Q: The target is a beta-ketoacyl synthase N-terminal domain-containing protein from Pseudomonadota: MAGNLAATLASLPLKPGYYVATDTACSAASHATTVLLRREGIGGARDYCHFERIEQTGPQSYRVTQSCAELQGGLPAQTSVVTWTIPGATRFQTRSADGWEHRARHCEQSQMPADWQANDIGDVTG

The starting nanobody, numbered sequentially along its chain, is: EVQLQASGGGFVQPGGSLRLSCAASGSTSSIYAVGWFRQAPGKEREFVSAISLFLPGYSYYADSVKGRFTISRDNSKNTVYLQMNSLRAEDTATYYCAPRFYSSSGGEYKYWGQGTQVTVSS

Structure prediction before any mutation:
Amino acid sequence: MAGNLAATLASLPLKPGYYVATDTACSAASHATTVLLRREGIGGARDYCHFERIEQTGPQSYRVTQSCAELQGGLPAQTSVVTWTIPGATRFQTRSADGWEHRARHCEQSQMPADWQANDIGDVTG
Amino acid sequence: EVQLQASGGGFVQPGGSLRLSCAASGSTSSIYAVGWFRQAPGKEREFVSAISLFLPGYSYYADSVKGRFTISRDNSKNTVYLQMNSLRAEDTATYYCAPRFYSSSGGEYKYWGQGTQVTVSS
């Protein structure tokens, strides 16, 4: 059976909100272990990445074209292709083209450290 | 749509201080960060400082202002401040604040509003 054109999606099948590295408890989250996932992209300590194209390549696998820029600005966005594995709506693994891997799971904002709970992320989670 | 208004500029002697304000009106729900930039006549706009609106305490400074400028936000998250201490003649510029949106391609700062003039002179 020949491969078909990968299905293009509007968004990843993930619950939006805070995601923390799987080896770290939600209550121990830090800038180094936490990203904020939206429908349009994903942001962390270093950068924000916009999802330019999302292609499903298997039952739990996706090829995502991401355009990323550093928080401090002044540099052009950089585009790369990242492989996502999403076994369920609250957990993901990414592998960049150079082989760097990241694994994270969803944390409810109420499970985060106290100073993270004051942020208004209702536009993300609603 | 969000509007960011920079204010608080003025004339100050070298070594003096000013506090700039960046007040947001309208919807702020899609803003990832707020950045301060400055532009002197005949020069390109340059980055000064930025603060994350969702990663607590996470802020950045250009090397030229580290230790002298402090960026902060109030509890409402609708106003960002730039405290400028130990001002020098080379800090003279028009200062702008700009939002960075989650939904912007590549997360660029944009919607450059009116600036506020800071003049540091004897």
């Amino acid at each position: 059976m020949a491969g078909n054109l990968a299905a293009t999606l509007a968004s990843l099948p993930l619950k939006p909100g805070y995601y923390v590295a799987t080896d770290t408890a939600c209550s121990a989250a830090s800038h180094a272990t936490t990203v904020l996932l939206r429908r349009e992209g994903i942001g962390g300590a270093r950068d924000y990445c916009h999802f330019e194209r999302i292609e499903q390549t298997g039952p739990q696998s996706y090829r995502v074209t991401q355009s990323c820029a550093e928080l401090q600005g002044g540099l052009p966005a950089q585009t790369s292709v990242v492989t996502w594995t999403i076994p369920g709506a609250t957990r993901f693994q990414t592998r960049s083209a150079d082989g760097w891997e990241h694994r994270a799971r969803h944390c409810e904002q109420s499970q985060m450290p106290a100073d993270w709970q004051a942020n208004d992320i209702g536009d993300v989670t609603g | 749509e969000v509007q960011l208004q920079a204010s608080g500029g003025g004339f100050v002697q070298p070594g003096g201080s000013l506090r700039l304000s960046c007040a947001a009106s309208g919807s702020t729900s899609s803003i990832y960060a707020v950045g301060w930039f400055r532009q002197a006549p005949g020069k390109e706009r340059e980055f000064v400082s930025a603060i994350s609106l969702f990663l607590p305490g996470y802020s950045y400074y250009a090397d030229s202002v580290k230790g002298r400028f402090t960026i902060s936000r109030d509890n409402s998250k609708n106003t960002v401040y730039l405290q400028m201490n130990s001002l020098r003649a080379e800090d003279t510029a028009t200062y702008y604040c700009a939002p960075r949106f989650y939904s912007s391609s590549g997360g660029e700062y944009k919607y450059w509003g009116q600036g506020t003039q800071v003049t540091v002179s004897s």

A: All structures and binding outcomes here are computed rather than measured.

Q: Give me a call on the nanobody changes p.Pro56Met and p.Gly106Leu: keep, cut, or indifferent?

A: Cut; predicted binding worsens. In CDR2, Pro56 rests against target Asp115 and Trp116, and its backbone hydrogen-bonds to target His31. Gly106 in CDR3 only grazes the target. The variant cannot be placed reliably, and neither change can be singled out.

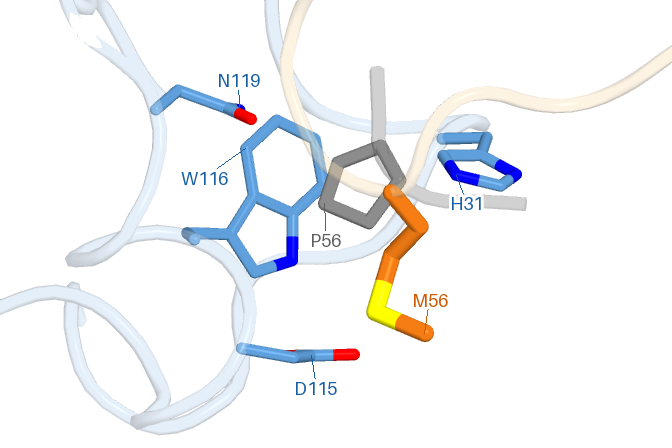
The p.Pro56Met change on the earlier pose, with the old side chain gray, the new one orange, and target His31, Asp115, Trp116 and Asn119 blue. Only one of the repeated predictions is pictured each time, with dashes for its possible hydrogen bonds; some don't hold up in repeat predictions, and the text doesn't count them.

Q: If I drop the variant with p.Tyr32Trp, p.Arg100Trp and p.Ser104Thr, would I miss a better binder?

A: No, drop it; predicted binding declines. Tyr32 in CDR1 lies against target Gly43, Tyr48 and Leu71. In CDR3, Arg100 hydrogen-bonds to the backbone of target Glu70 and Leu71, while Ser104 is peripheral. Two bulky tryptophans may fit poorly, but their placement is uncertain.

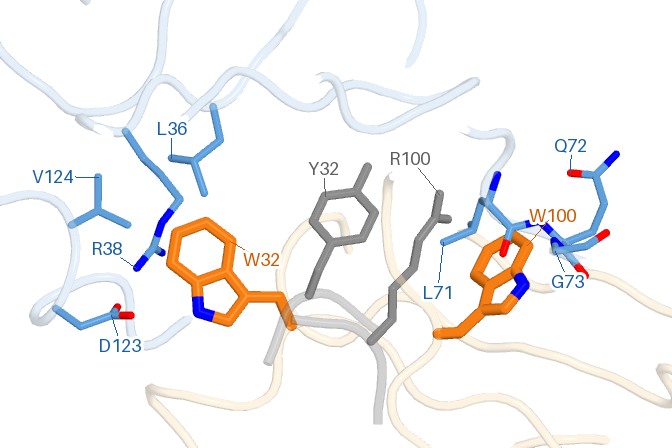
The p.Tyr32Trp and p.Arg100Trp changes on the earlier pose, with target Leu36, Arg38, Leu71 and Gln72.

Q: What's p.Pro56Arg likely to do to binding?

A: Likely diminish it. No dependable binding arrangement emerges in the model. This change stands alone, so it suggests that proline's compact, rigid ring suits the spot beside target His31 and Trp116 better than a long, charged chain.

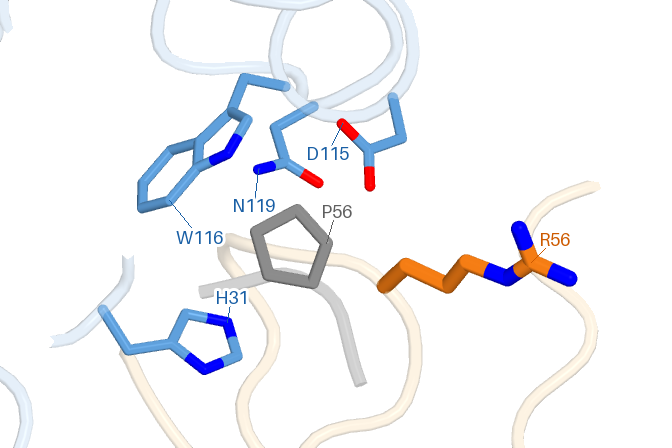
The p.Pro56Arg change on the earlier pose, beside target His31, Asp115, Trp116 and Asn119.

Q: Would one anticipate the variant with p.Leu53Arg and p.Phe54Ile to bind less well than the running best?

A: No; far better binding is predicted, and it becomes the running best. In CDR2, Leu53 only brushes target Asn119, whereas Arg53 hydrogen-bonds to it through its own backbone and forms a salt bridge with target Asp123. Ile54 gives up Phe54's backbone hydrogen bonds to target Tyr18 and Asn119, but keeps target Leu36 and adds Gly43, Gly44 and Tyr48. The charge pairing, the fit of the branched side chain, or both may be responsible.

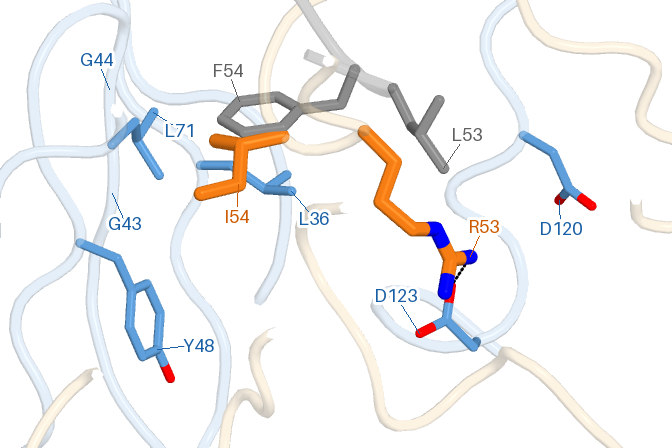
The p.Phe54Ile and p.Leu53Arg changes, with target Leu36, Gly43, Gly44, Tyr48 and Asp123.

Q: How do p.Tyr32Arg and p.Ser104Arg affect recognition of the target?

A: Predicted recognition suffers greatly, and the complex becomes uncertain. Nanobody Tyr32 now sits against target Tyr48 and Leu71, while nanobody Ser104 hardly reaches target His50. A charge on that hydrophobic pair is plausibly costly, though either arginine could contribute.

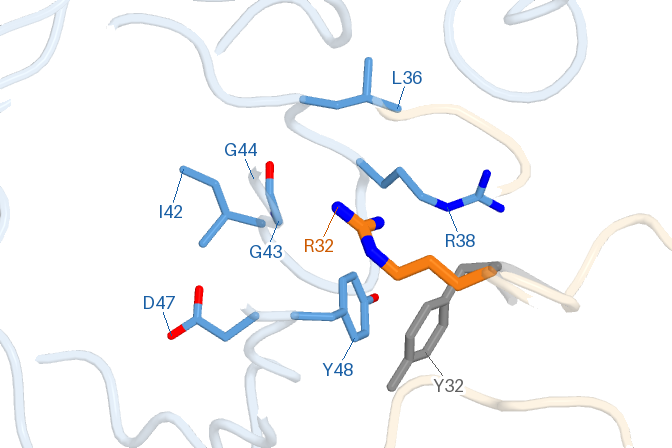
The p.Tyr32Arg change on the earlier pose, near target Leu36, Arg38, Asp47 and Tyr48.

Q: What's the likely effect of p.Ser29Glu with p.Tyr32Pro?

A: A large predicted loss in binding, with no trustworthy placement. Ser29 in CDR1 touches target Asp123, which could repel a glutamate. Proline removes the aromatic ring from beside target Tyr48 and Leu71 and may also bend the loop.

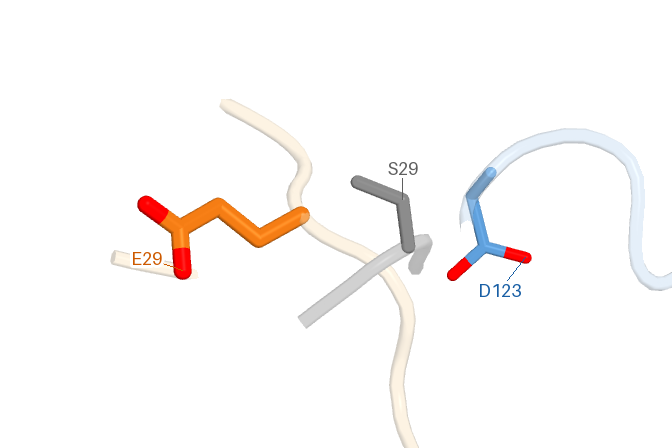
The p.Ser29Glu change on the earlier pose, with target Asp123.

Q: Your call on p.Ser105Gln: keep, cut, or indifferent?

A: Indifferent; predicted binding is flat, so the running best keeps serine. Ser105 in CDR3 skims target His50, Glu52, Ser67 and Ala77, and glutamine finds no lasting partner. Contacts shift elsewhere, with nanobody Phe37 meeting target Gly74 for example, to no net benefit.

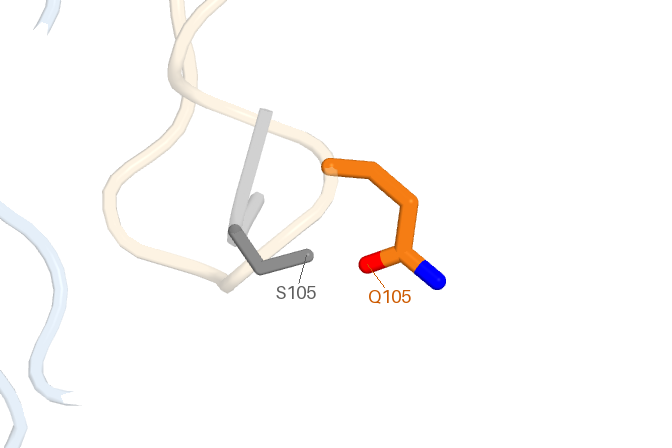
The p.Ser105Gln change, with the old binder laid onto the new pose and no target residue close enough to draw.

Q: Would dropping the variant with p.Ser29Arg and p.Pro56Val mean missing a better binder?

A: No, drop it; modelled binding declines. Nanobody Arg29 loses serine's contact with target Asp123. Val56 nestles among target His31, Thr34, Val35, Leu36 and Trp116 and makes a backbone hydrogen bond with target Gly44. However, nanobody Ile54 loses target Gly43 and Gly44, and nanobody Leu55 loses target His31. Valine may gain its contacts at its neighbours' expense.

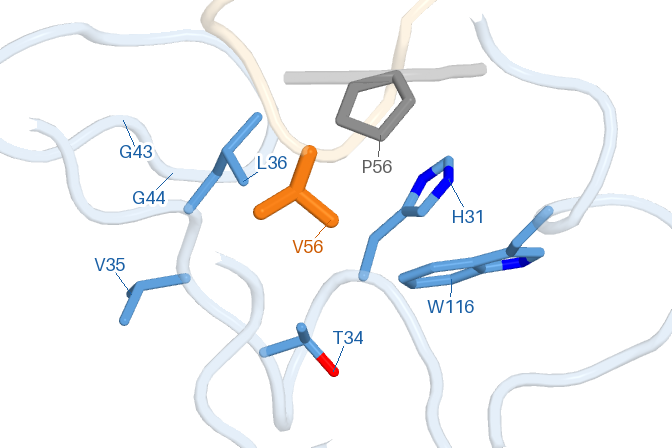
The p.Pro56Val change, with the old binder laid onto the new pose, among target His31, Thr34, Leu36, Gly44 and Trp116.

Q: What are p.Tyr102Gln and p.Tyr109Phe likely to do to binding?

A: Likely diminish it sharply; the model finds no convincing fit. In CDR3, Tyr102 lies against target Arg38 and Tyr48, and Tyr109 hydrogen-bonds to the backbone of target Leu71. One change removes a ring and the other a bonding hydroxyl, so either could matter.

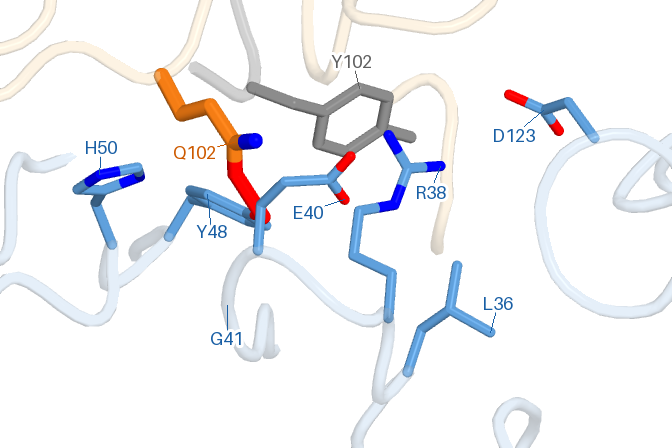
The p.Tyr102Gln change, with target Arg38, Glu40, Tyr48 and His50.

Q: Would one anticipate weaker binding than the running best from p.Tyr32His with p.Ile54Pro?

A: Yes, far weaker binding is predicted. Both original residues touch target Tyr48, within a largely nonpolar patch that includes Leu36 and Leu71. Histidine is more polar and proline restricts the backbone, which may spoil that fit, but the new geometry is unresolved.

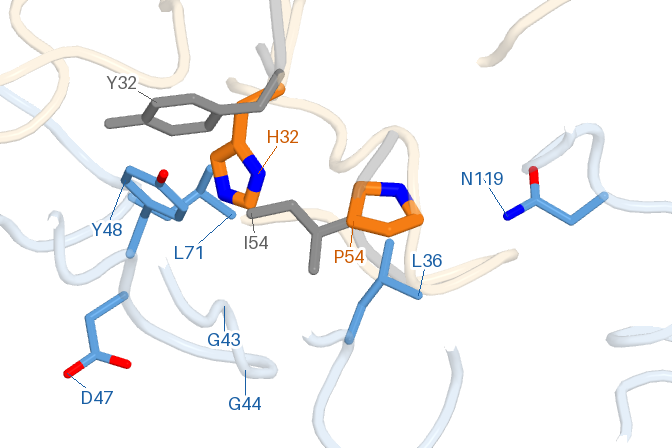
The p.Ile54Pro and p.Tyr32His changes, with target Leu36, Gly43, Gly44, Tyr48 and Leu71.

Q: Help me understand how p.Pro56Ser, p.Gly57Ser and p.Tyr102Leu affect recognition.

A: Recognition suffers badly in the prediction, leaving no reliable complex. Nanobody Pro56 normally meets target His31, Trp116 and Asn119, while nanobody Gly57 just grazes that histidine. Serine may loosen CDR2, and leucine lacks the flat face that Tyr102 offers target Arg38 and Tyr48.

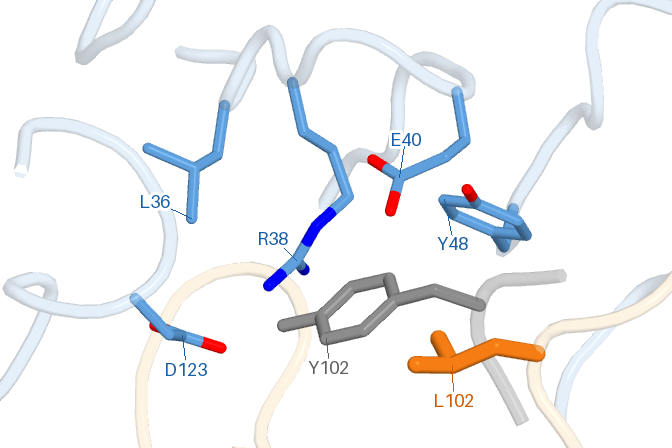
The p.Tyr102Leu change, with target Leu36, Arg38, Glu40 and Tyr48.

Q: What's the likely effect of p.Ser29Leu, p.Pro56Gly and p.Tyr102Gly?

A: A large loss in binding is expected. Leucine puts a greasy group where serine meets target Asp123, and the glycines strip away rings that touch target Trp116 and Tyr48. Floppier loops could add to the cost, though the structure is too uncertain to tell.

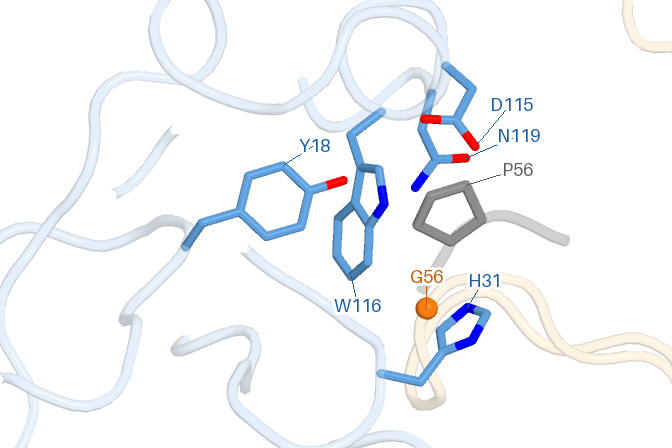
The p.Pro56Gly change on the earlier pose, with target Tyr18, His31, Trp116 and Asn119.

Q: Keep, cut, or indifferent on p.Tyr58Ser?

A: Cut; computed binding worsens. Tyr58 in CDR2 leans on target His31 and Ala45. Serine instead hydrogen-bonds to target Asp47, and the nanobody sits differently, suggesting that the ring helps hold its orientation.

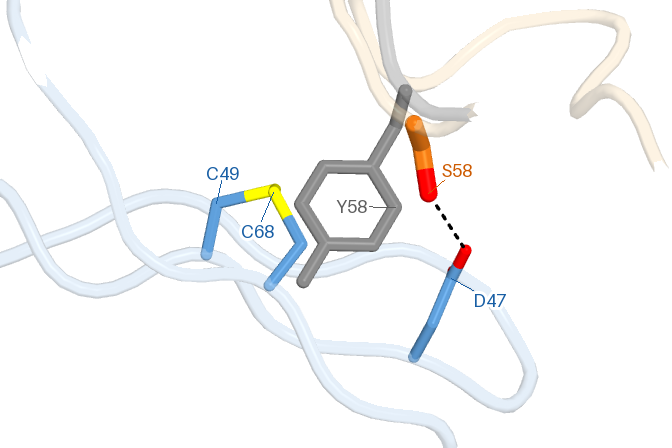
The p.Tyr58Ser change, with the old binder laid onto the new pose, near target Asp47, Cys49 and Cys68.

Q: If I drop p.Gly106Thr, would I miss a better binder?

A: Yes, keep it; it is predicted to bind far better and becomes the running best. Glycine and threonine make the same backbone hydrogen bond with target Ala77, so local contacts don't explain the gain. Elsewhere, nanobody Phe37 gains target Gly74, nanobody Tyr61 bonds to target Gln72, and nanobody Arg100 trades the backbone of target Leu71 for that of Leu75. Threonine, being less flexible, may settle CDR3 into a favorable shape.

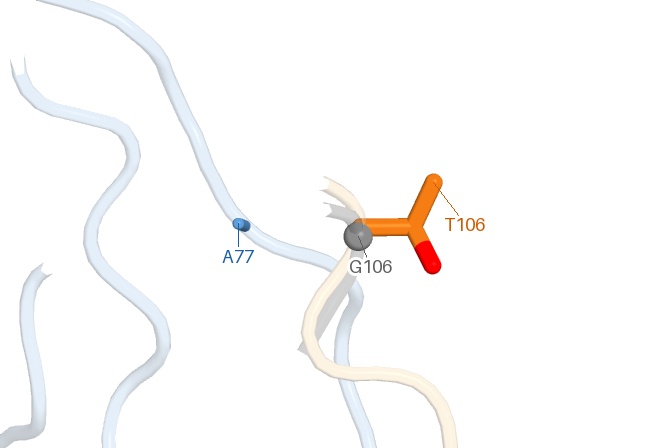
The p.Gly106Thr change, with target Ala77.

Q: What's p.Tyr102Ser likely to do to binding?

A: Diminish it greatly, the prediction says. Serine retains contact with target Arg38, Glu40 and Tyr48, and even adds a hydrogen bond to Glu40. Yet the bonds from nanobody Tyr61 and Arg100 to target Gln72 and Leu75, respectively, disappear. Tyrosine's broad ring may provide support that a small polar group cannot.

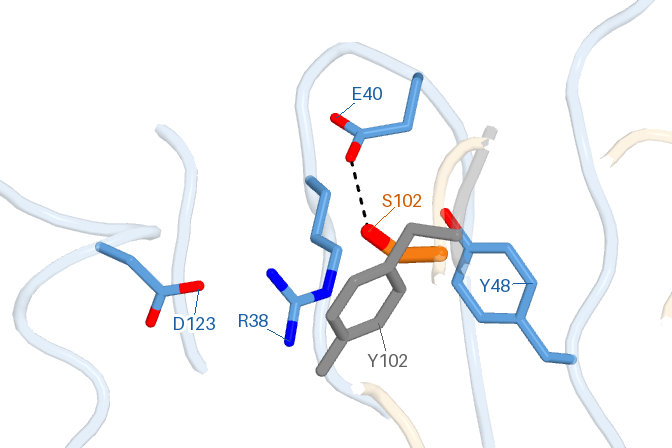
The p.Tyr102Ser change, with target Arg38, Glu40, Tyr48 and Asp123.

Q: Would one anticipate the variant with p.Tyr32Leu and p.Tyr109Leu to bind less well than the running best?

A: Yes, much weaker binding is expected, with no credible placement. Nanobody Tyr32 contacts target Tyr48 and Leu71, and nanobody Tyr109 now rests on target Gly74. Leucine is hydrophobic too, so at least one site seems to need tyrosine's shape or hydroxyl.

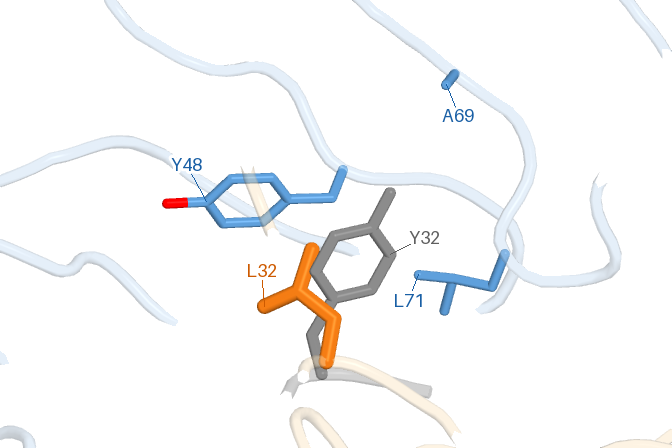
The p.Tyr32Leu change, with target Tyr48, Ala69 and Leu71.

Q: How does recognition respond to p.Ser30Asp, p.Ser52Pro and p.Gly57Asp?

A: Predicted recognition improves, and all three enter the running best. In CDR2, Pro52 presses against target Leu71, which serine only brushes. Nanobody Tyr58 also gains that leucine, plus a hydrogen bond to the backbone of target Gly44. Asp30 and Asp57 replace residues with little or no contact and sit near like charges, target Glu40 and Asp115 respectively. Better packing may outweigh the repulsion, but no change is tested alone.

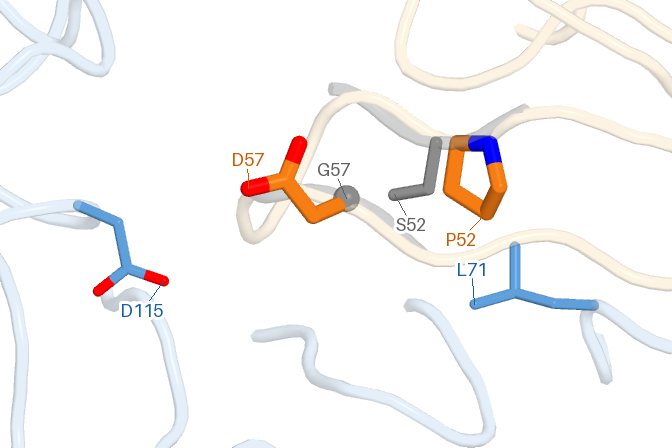
The p.Gly57Asp and p.Ser52Pro changes, with target Leu71 and Asp115.

Q: What's the likely effect of p.Ser103Gly?

A: A large loss in predicted binding. Ser103 in CDR3 hydrogen-bonds through its backbone to target His50, whereas glycine merely skims target Glu40 and His50. Glycine could make the same bond, so added flexibility is a plausible cause. A regained salt bridge between nanobody Arg53 and target Asp123 does not compensate.

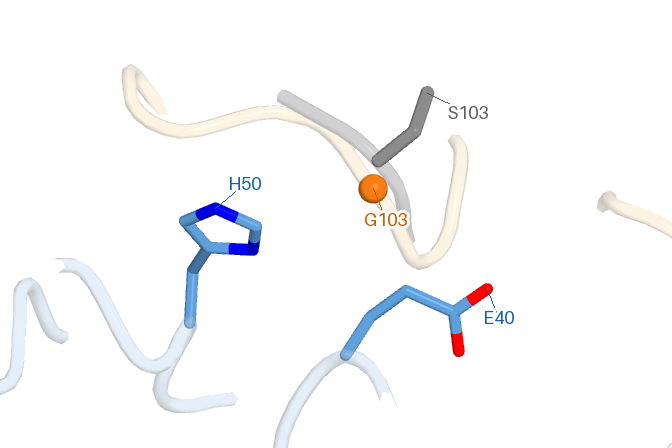
The p.Ser103Gly change, with target Glu40 and His50.

Q: Which design comes out best overall?

A: The one carrying p.Ser30Asp, p.Ser52Pro, p.Leu53Arg, p.Phe54Ile, p.Gly57Asp and p.Gly106Thr. It is predicted to bind far better than the start, with a confidently modelled interface. Its sequence is: EVQLQASGGGFVQPGGSLRLSCAASGSTSDIYAVGWFRQAPGKEREFVSAIPRILPDYSYYADSVKGRFTISRDNSKNTVYLQMNSLRAEDTATYYCAPRFYSSSTGEYKYWGQGTQVTVSS

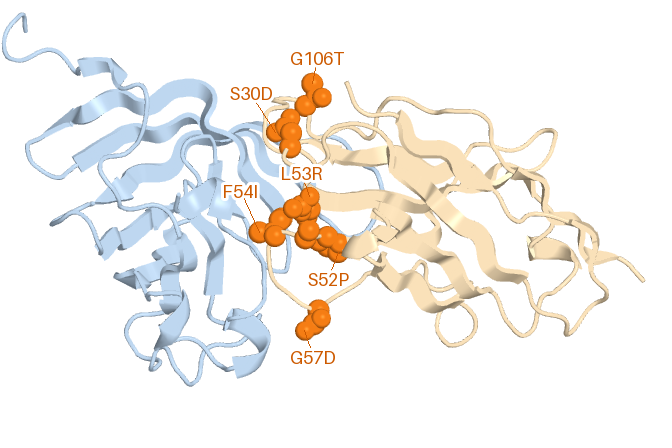
The whole final complex, with the target pale blue, the binder pale orange and side chains that differ from the start as orange spheres.

Q: What does this target want from a binder?

A: The predictions favor hydrophobic and aromatic cover for target Leu36, Tyr48 and Leu71, supplied by nanobody Tyr32, Pro52, Ile54, Tyr58 and Tyr60. Beside target His31 and Trp116, they favor the nanobody's nonpolar Leu55 and rigid Pro56. In CDR3, they favor an aromatic Tyr102, an Arg100 that bonds to the target's backbone, and Ser103 and Thr106 over glycine. Nanobody Arg53 arrives with a large gain, but its salt bridge does not persist in the final design.

They disfavor shrinking nanobody Tyr58 or Tyr102 to serine, even for a new hydrogen bond. Every variant replacing nanobody Tyr32 or Pro56 also fares worse, although only p.Pro56Arg is tested alone.